Engineer: A methionine sits on a helix at this site on the target, a PIN domain-containing protein. The binder is a 63-residue minibinder.

Target: MIAVLDTSAAVEIVLQRKSSAKFSQIIMQADLVLAPTLLIAEAANVFWKYQKLADYPYAHCEKMIEQAIALPDEYINEHELYLEAFKLGCELNHPVYDALFLVLARRNNAQLLTMDKKLIVAANKIGVESLN

Starting binder: LETRVDLNVYVKIGNVLTIAKFEILPSEVEKTIEEEKALAKEAAGDGKPQVKVREKVFIVEVN

Predicted starting complex, target first:
Amino acid sequence: MIAVLDTSAAVEIVLQRKSSAKFSQIIMQADLVLAPTLLIAEAANVFWKYQKLADYPYAHCEKMIEQAIALPDEYINEHELYLEAFKLGCELNHPVYDALFLVLARRNNAQLLTMDKKLIVAANKIGVESLN
Amino acid sequence: LETRVDLNVYVKIGNVLTIAKFEILPSEVEKTIEEEKALAKEAAGDGKPQVKVREKVFIVEVN
């Protein structure tokens, strides 16, 4: 089974929140864990907000970013995804940033790992299995 | 030309997931896995660590 990791699930794992155990078990059972390269920028921005708004130490945020972006086995460049993601975003009236994850999951018959309820709904519309 | 291996070692102890990533020679793979499994057992103490290894072989130019 192939899994596609969304940023919200990666953050859930790193922060060891309530759903971390479910996502971690799927990552351990998967044959391959994929993400769009966009995950790197999004994860960095999440923990940048932690240092800026929640007074987390710089070094701790840096380590959490490293932990989050280490979770996928392979990154797929947006050059390979962007046109199909734009088309899907238009069809579903959904943001392109999220559509990158949907396209990658659909291409690979992957399970999508995300905490985002709107993204789960979008995944169901196109036959992408998701875990919440 | 040189053959390399991306080796990803996932270790789950209870609810904590950690990942060690290596770019190594094919001849180093077995030893690296053994070392990471030993570290996982030490870290788990009396617990039962779960270890998943995924690898990808690729070729690079050596200048």

How do they meet?

Analyst: Every structure and binding outcome here is computed rather than measured. Three binder strands face that methionine, M28, and its surroundings. The binder's Y10, K12, L17 and K52 touch it, while its N8, Y10 and R54 form polar contacts with D73 in a target loop. Each candidate is compared with the baseline, the best design so far.

Engineer: What happens with L to K at position 17 and R to S at position 54?

Analyst: That candidate underperforms badly in silico. Binder L17 lies against target S24, I27 and M28, and R54 forms a salt bridge with target D73. With both replaced, the binder cannot be placed reliably, and neither change can be blamed alone.

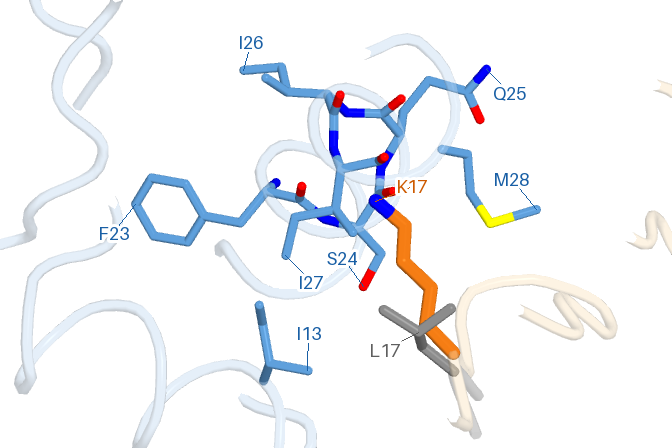
L to K at position 17, overlaid on the baseline pose near target S24, I27 and M28, with the old side chain gray, the new orange and target residues blue. Throughout, dashed lines are the polar contacts of just the one model drawn; the discussion ignores those that don't recur across predictions.

Engineer: And R to Y at position 54?

Analyst: It is superior by the score and becomes the baseline. This third-strand position gives up its salt bridge and its hydrogen bonds to the target backbone at I27 and A30. Tyrosine instead rests against target L32, D73 and E74, hydrogen-bonding to E74, so its ring may cover this patch better. Binder K52 picks up the bond to target I27, while binder Y10 loses its packing against target L71.

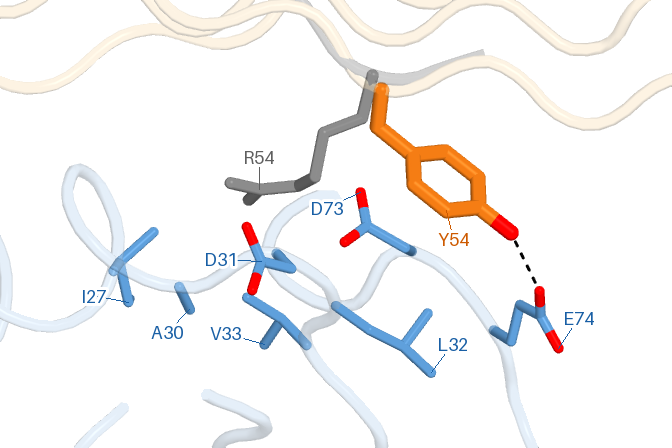
R to Y at position 54, with target L32, D73 and E74.

Engineer: What about Y to K at position 54?

Analyst: By the score it is far inferior, so tyrosine stays. Lysine restores arginine's bonds to target I27, A30 and D73 but abandons L32 and E74. Covering those strand residues seems worth more here than pairing charges.

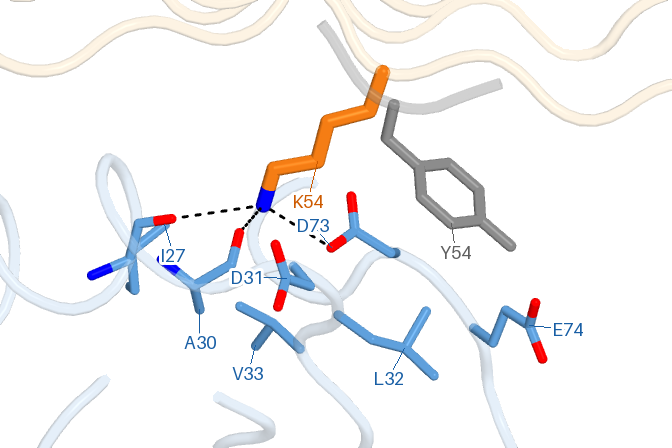
Y to K at position 54, with target I27, A30, D73 and E74.

Engineer: How does K to L at position 21 fare?

Analyst: It underperforms heavily in silico. From the second strand, binder K21 donates hydrogen bonds to the target backbone at A70 and P72. Leucine's side chain has no donor, which may explain why no dependable pose emerges.

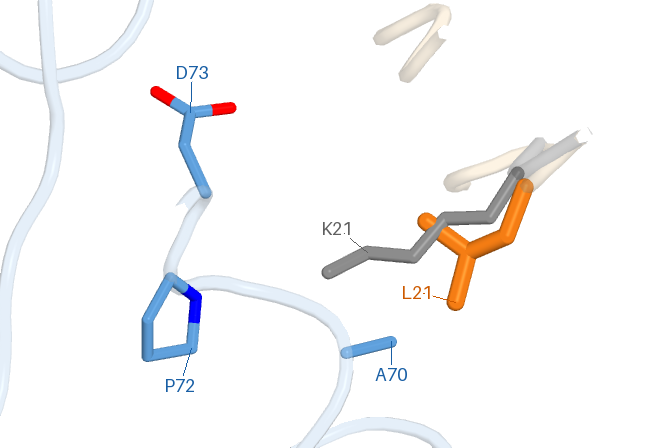
K to L at position 21, overlaid on the baseline pose beside target A70 and P72.

Engineer: Take K to A at position 12.

Analyst: The result is far inferior by the score. Lysine, on the first strand, touches target S24 and M28, whereas alanine reaches only M28. A lone methyl group probably covers too little of the helix.

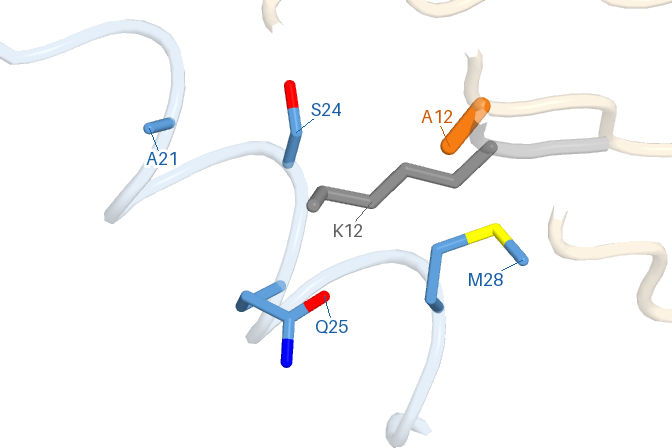
K to A at position 12, with target S24 and M28.

Engineer: And Y to A at position 10?

Analyst: In silico it underperforms by a wide margin, with no trustworthy placement. This first-strand tyrosine lies across target I27, M28 and D73, hydrogen-bonding to D73 and the L71 backbone. Alanine presumably cannot link the helix to the acidic loop.

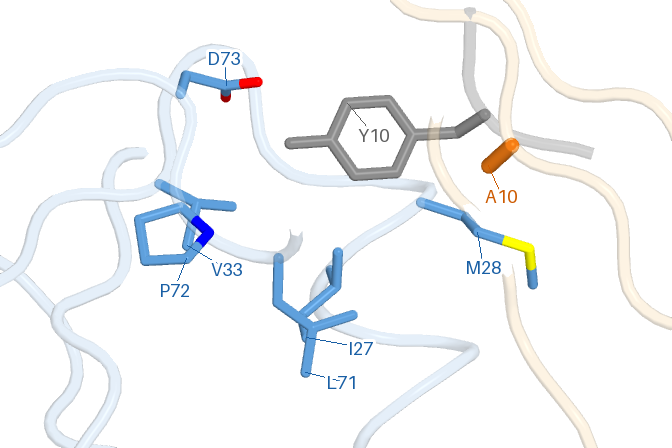
Y to A at position 10, with target I27, M28, L71 and D73.

Engineer: What of N to Y at position 8 with N to L at position 15?

Analyst: Together they are far inferior by the score. In the baseline, binder N8 hydrogen-bonds to target D73, and N15, in a binder loop, touches target A21. Tyrosine may be too bulky to keep that bond, but the new pose is uncertain and either change could be responsible.

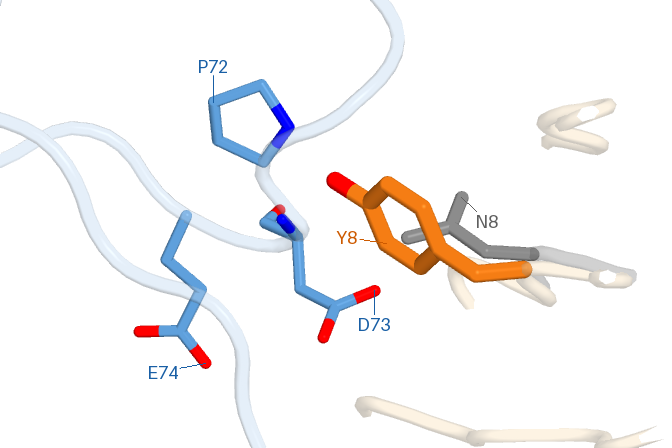
N to Y at position 8, overlaid on the baseline pose near target D73.

Engineer: How about Q to V at position 50?

Analyst: It underperforms severely in silico and yields no reliable complex. The third-strand glutamine only grazes target Q25 and M28, so the contacts do not explain a loss this large.

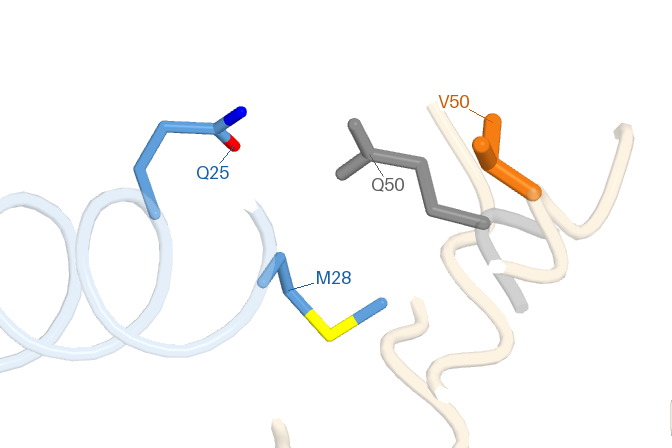
Q to V at position 50, overlaid on the baseline pose by target Q25 and M28.

Engineer: Suppose K to E at position 12 comes with K to H at position 56.

Analyst: That pair is far inferior by the score, and its placement is unresolved. Glutamate puts a negative charge where binder K12 meets target S24 and M28. Histidine, mostly neutral, probably forfeits the salt bridge from binder K56 to target E74. Their effects cannot be separated.

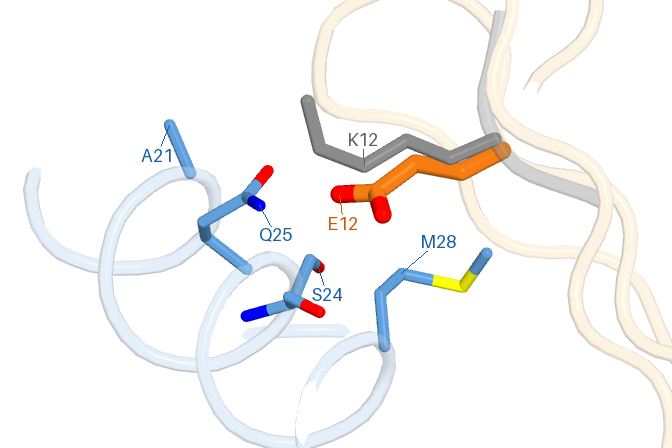
K to E at position 12, overlaid on the baseline pose near target S24 and M28.

Engineer: And N to Y at position 8 with Y to W at position 10?

Analyst: This candidate greatly underperforms in silico. Both original first-strand residues hydrogen-bond to target D73. Larger rings side by side might crowd that aspartate, though there is no credible pose to confirm it or single out either change.

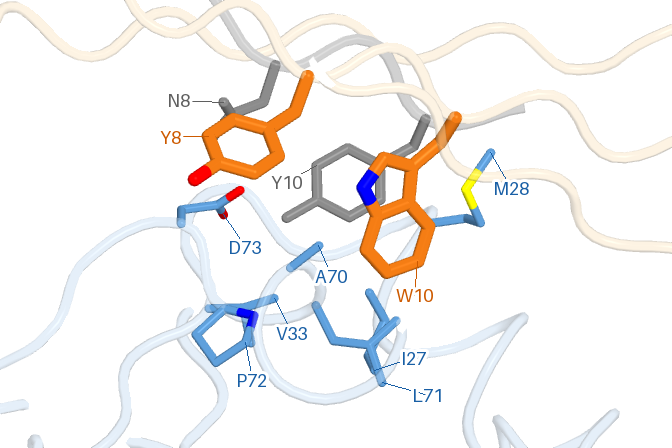
Y to W at position 10 and N to Y at position 8, with target M28, L71 and D73.

Engineer: What does I to S at position 19 do?

Analyst: It leaves the design far inferior by the score, without a convincing pose. The second-strand isoleucine sits against target L71, and a small polar serine likely cannot replace that hydrophobic contact.

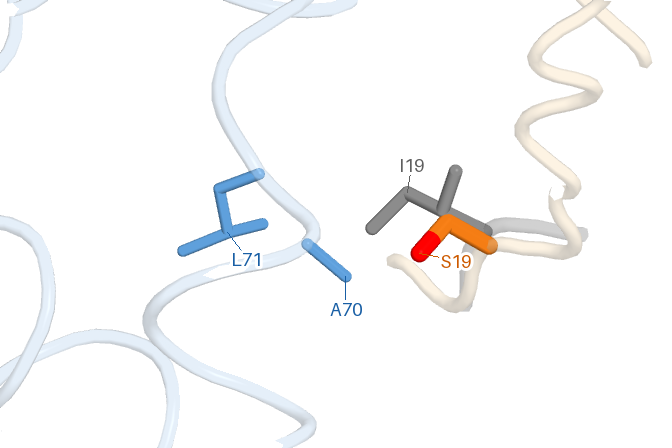
I to S at position 19, overlaid on the baseline pose beside target A70 and L71.

Engineer: How about K to L at position 12?

Analyst: Leucine outperforms lysine in silico and is carried forward alongside Y54. It touches the same target residues, S24 and M28, so the gain may come from chemistry: it offers the methionine a substantial nonpolar surface without bringing a charge along.

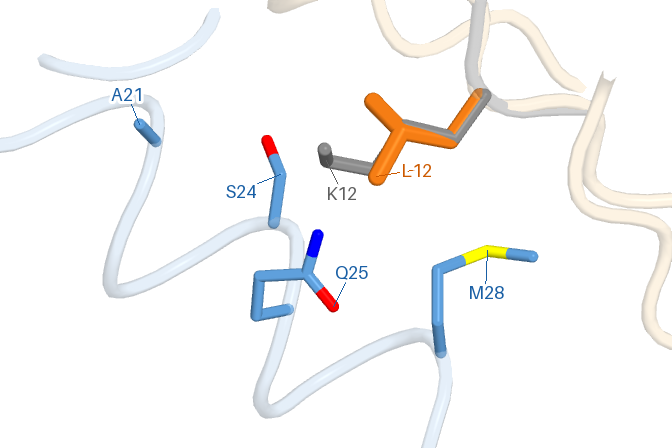
K to L at position 12, with target S24 and M28.

Engineer: And D to K at position 6?

Analyst: By the score it is far inferior. Neither residue at this first-strand position keeps a steady target contact, yet the pose shifts. Binder Y10 loses its bond to the target L71 backbone and its packing against D73, and binder L12 leaves target S24. Binder Y54 now meets target M28, and binder K56 bonds to the target backbone at I27 and A30. The effect appears indirect.

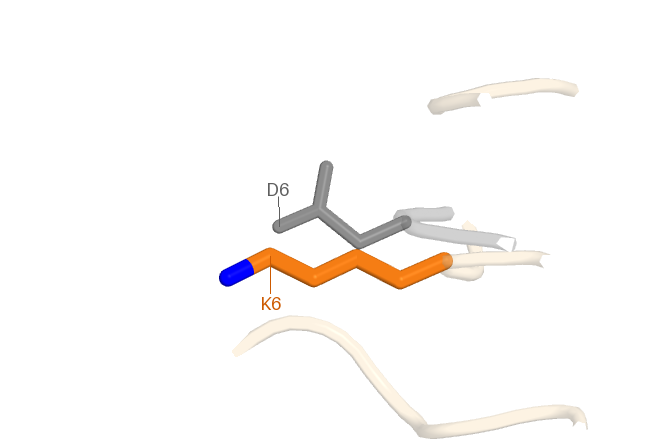
D to K at position 6, with no target residue near enough to draw.

Engineer: What about D to N at position 6 with Y to K at position 10?

Analyst: The pair outperforms the baseline in silico, and both changes are kept. Position 6 still has no steady contact. Binder K10 gives up tyrosine's contacts with target I27 and L71 but still touches M28 and forms a salt bridge with D73. Binder K52 gains a salt bridge to target D31 and loses its bond to I27, while binder L12 loses target S24. A more positive binder face may suit these acidic residues, but neither change earns the credit alone.

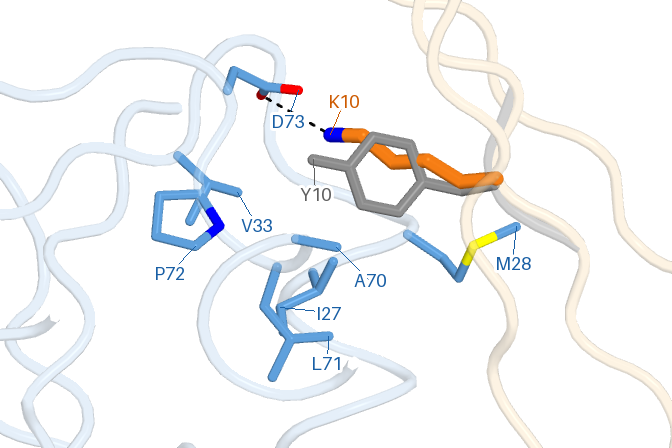
Y to K at position 10, with target M28 and D73.

Engineer: And K to H at position 52?

Analyst: It is about level by the score, so lysine stays. On the third strand, histidine keeps the contact with target M28 and the hydrogen bond to the A30 backbone. It loses the salt bridge to target D31, which suggests that bridge adds little.

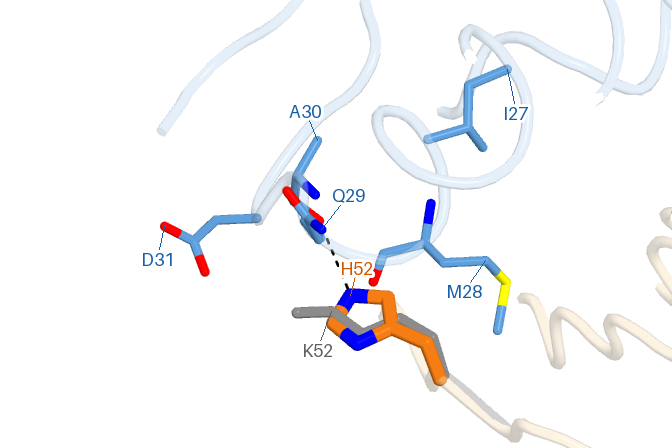
K to H at position 52, with target M28, A30 and D31.

Engineer: What comes of L to S at position 17 with Q to G at position 50?

Analyst: The candidate underperforms sharply in silico and cannot be positioned with confidence. Serine likely removes leucine's hydrophobic cover over target S24, I27 and M28. Glycine replaces a glutamine that only brushes the target, but may loosen its strand. Either could matter.

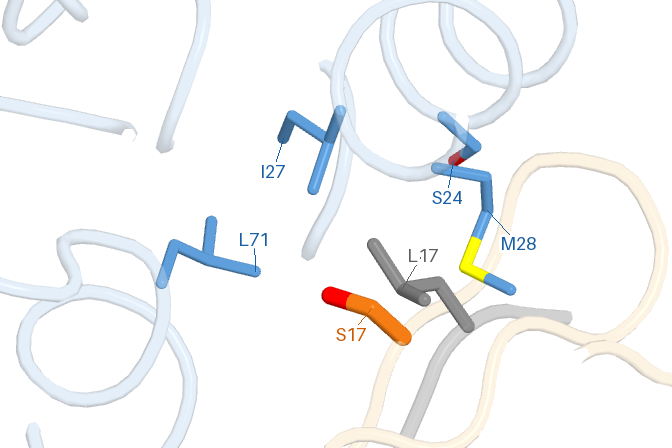
L to S at position 17, overlaid on the baseline pose near target S24, I27 and M28.

Engineer: Which design is best overall?

Analyst: The one carrying N6, K10, L12 and Y54. It is far superior to the start by the score, and its interface is predicted with confidence.

Its sequence: LETRVNLNVKVLIGNVLTIAKFEILPSEVEKTIEEEKALAKEAAGDGKPQVKVYEKVFIVEVN

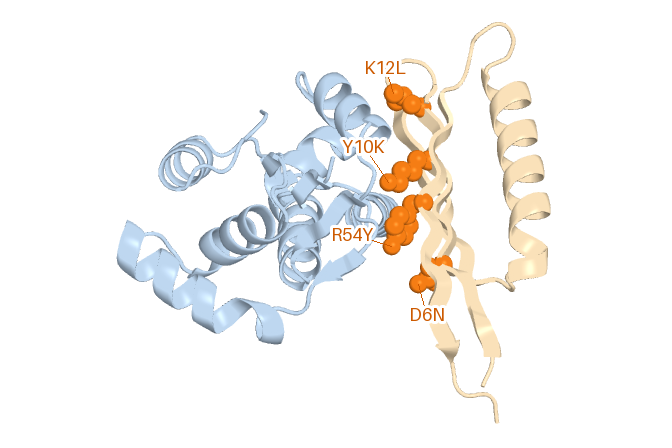
The whole final complex, target pale blue and binder pale orange, with side chains that differ from the start as orange spheres.

Engineer: So what does this target want from a binder?

Analyst: Against its helices, the predictions favor sizeable hydrophobic side chains: binder L12 and L17 around target M28, and binder I19 on target L71. At position 54 they favor tyrosine over arginine or lysine, covering target L32, D73 and E74.

Around these, the preferred design supplies polar partners. Binder N8 and K10 engage target D73, although K10 is supported only together with N6. Binder K56 pairs with target E74. Binder K21 and K52 hydrogen-bond to the target backbone, with histidine serving about as well at 52.

The predictions disfavor alanine at binder positions 10 or 12, serine at 19 and leucine at 21. Polar replacements at 17 and larger rings at 8 and 10 also look unfavorable, though only paired changes support that. Lysine at 6 and valine at 50 are disfavored too, even though those positions make little or no contact with the target.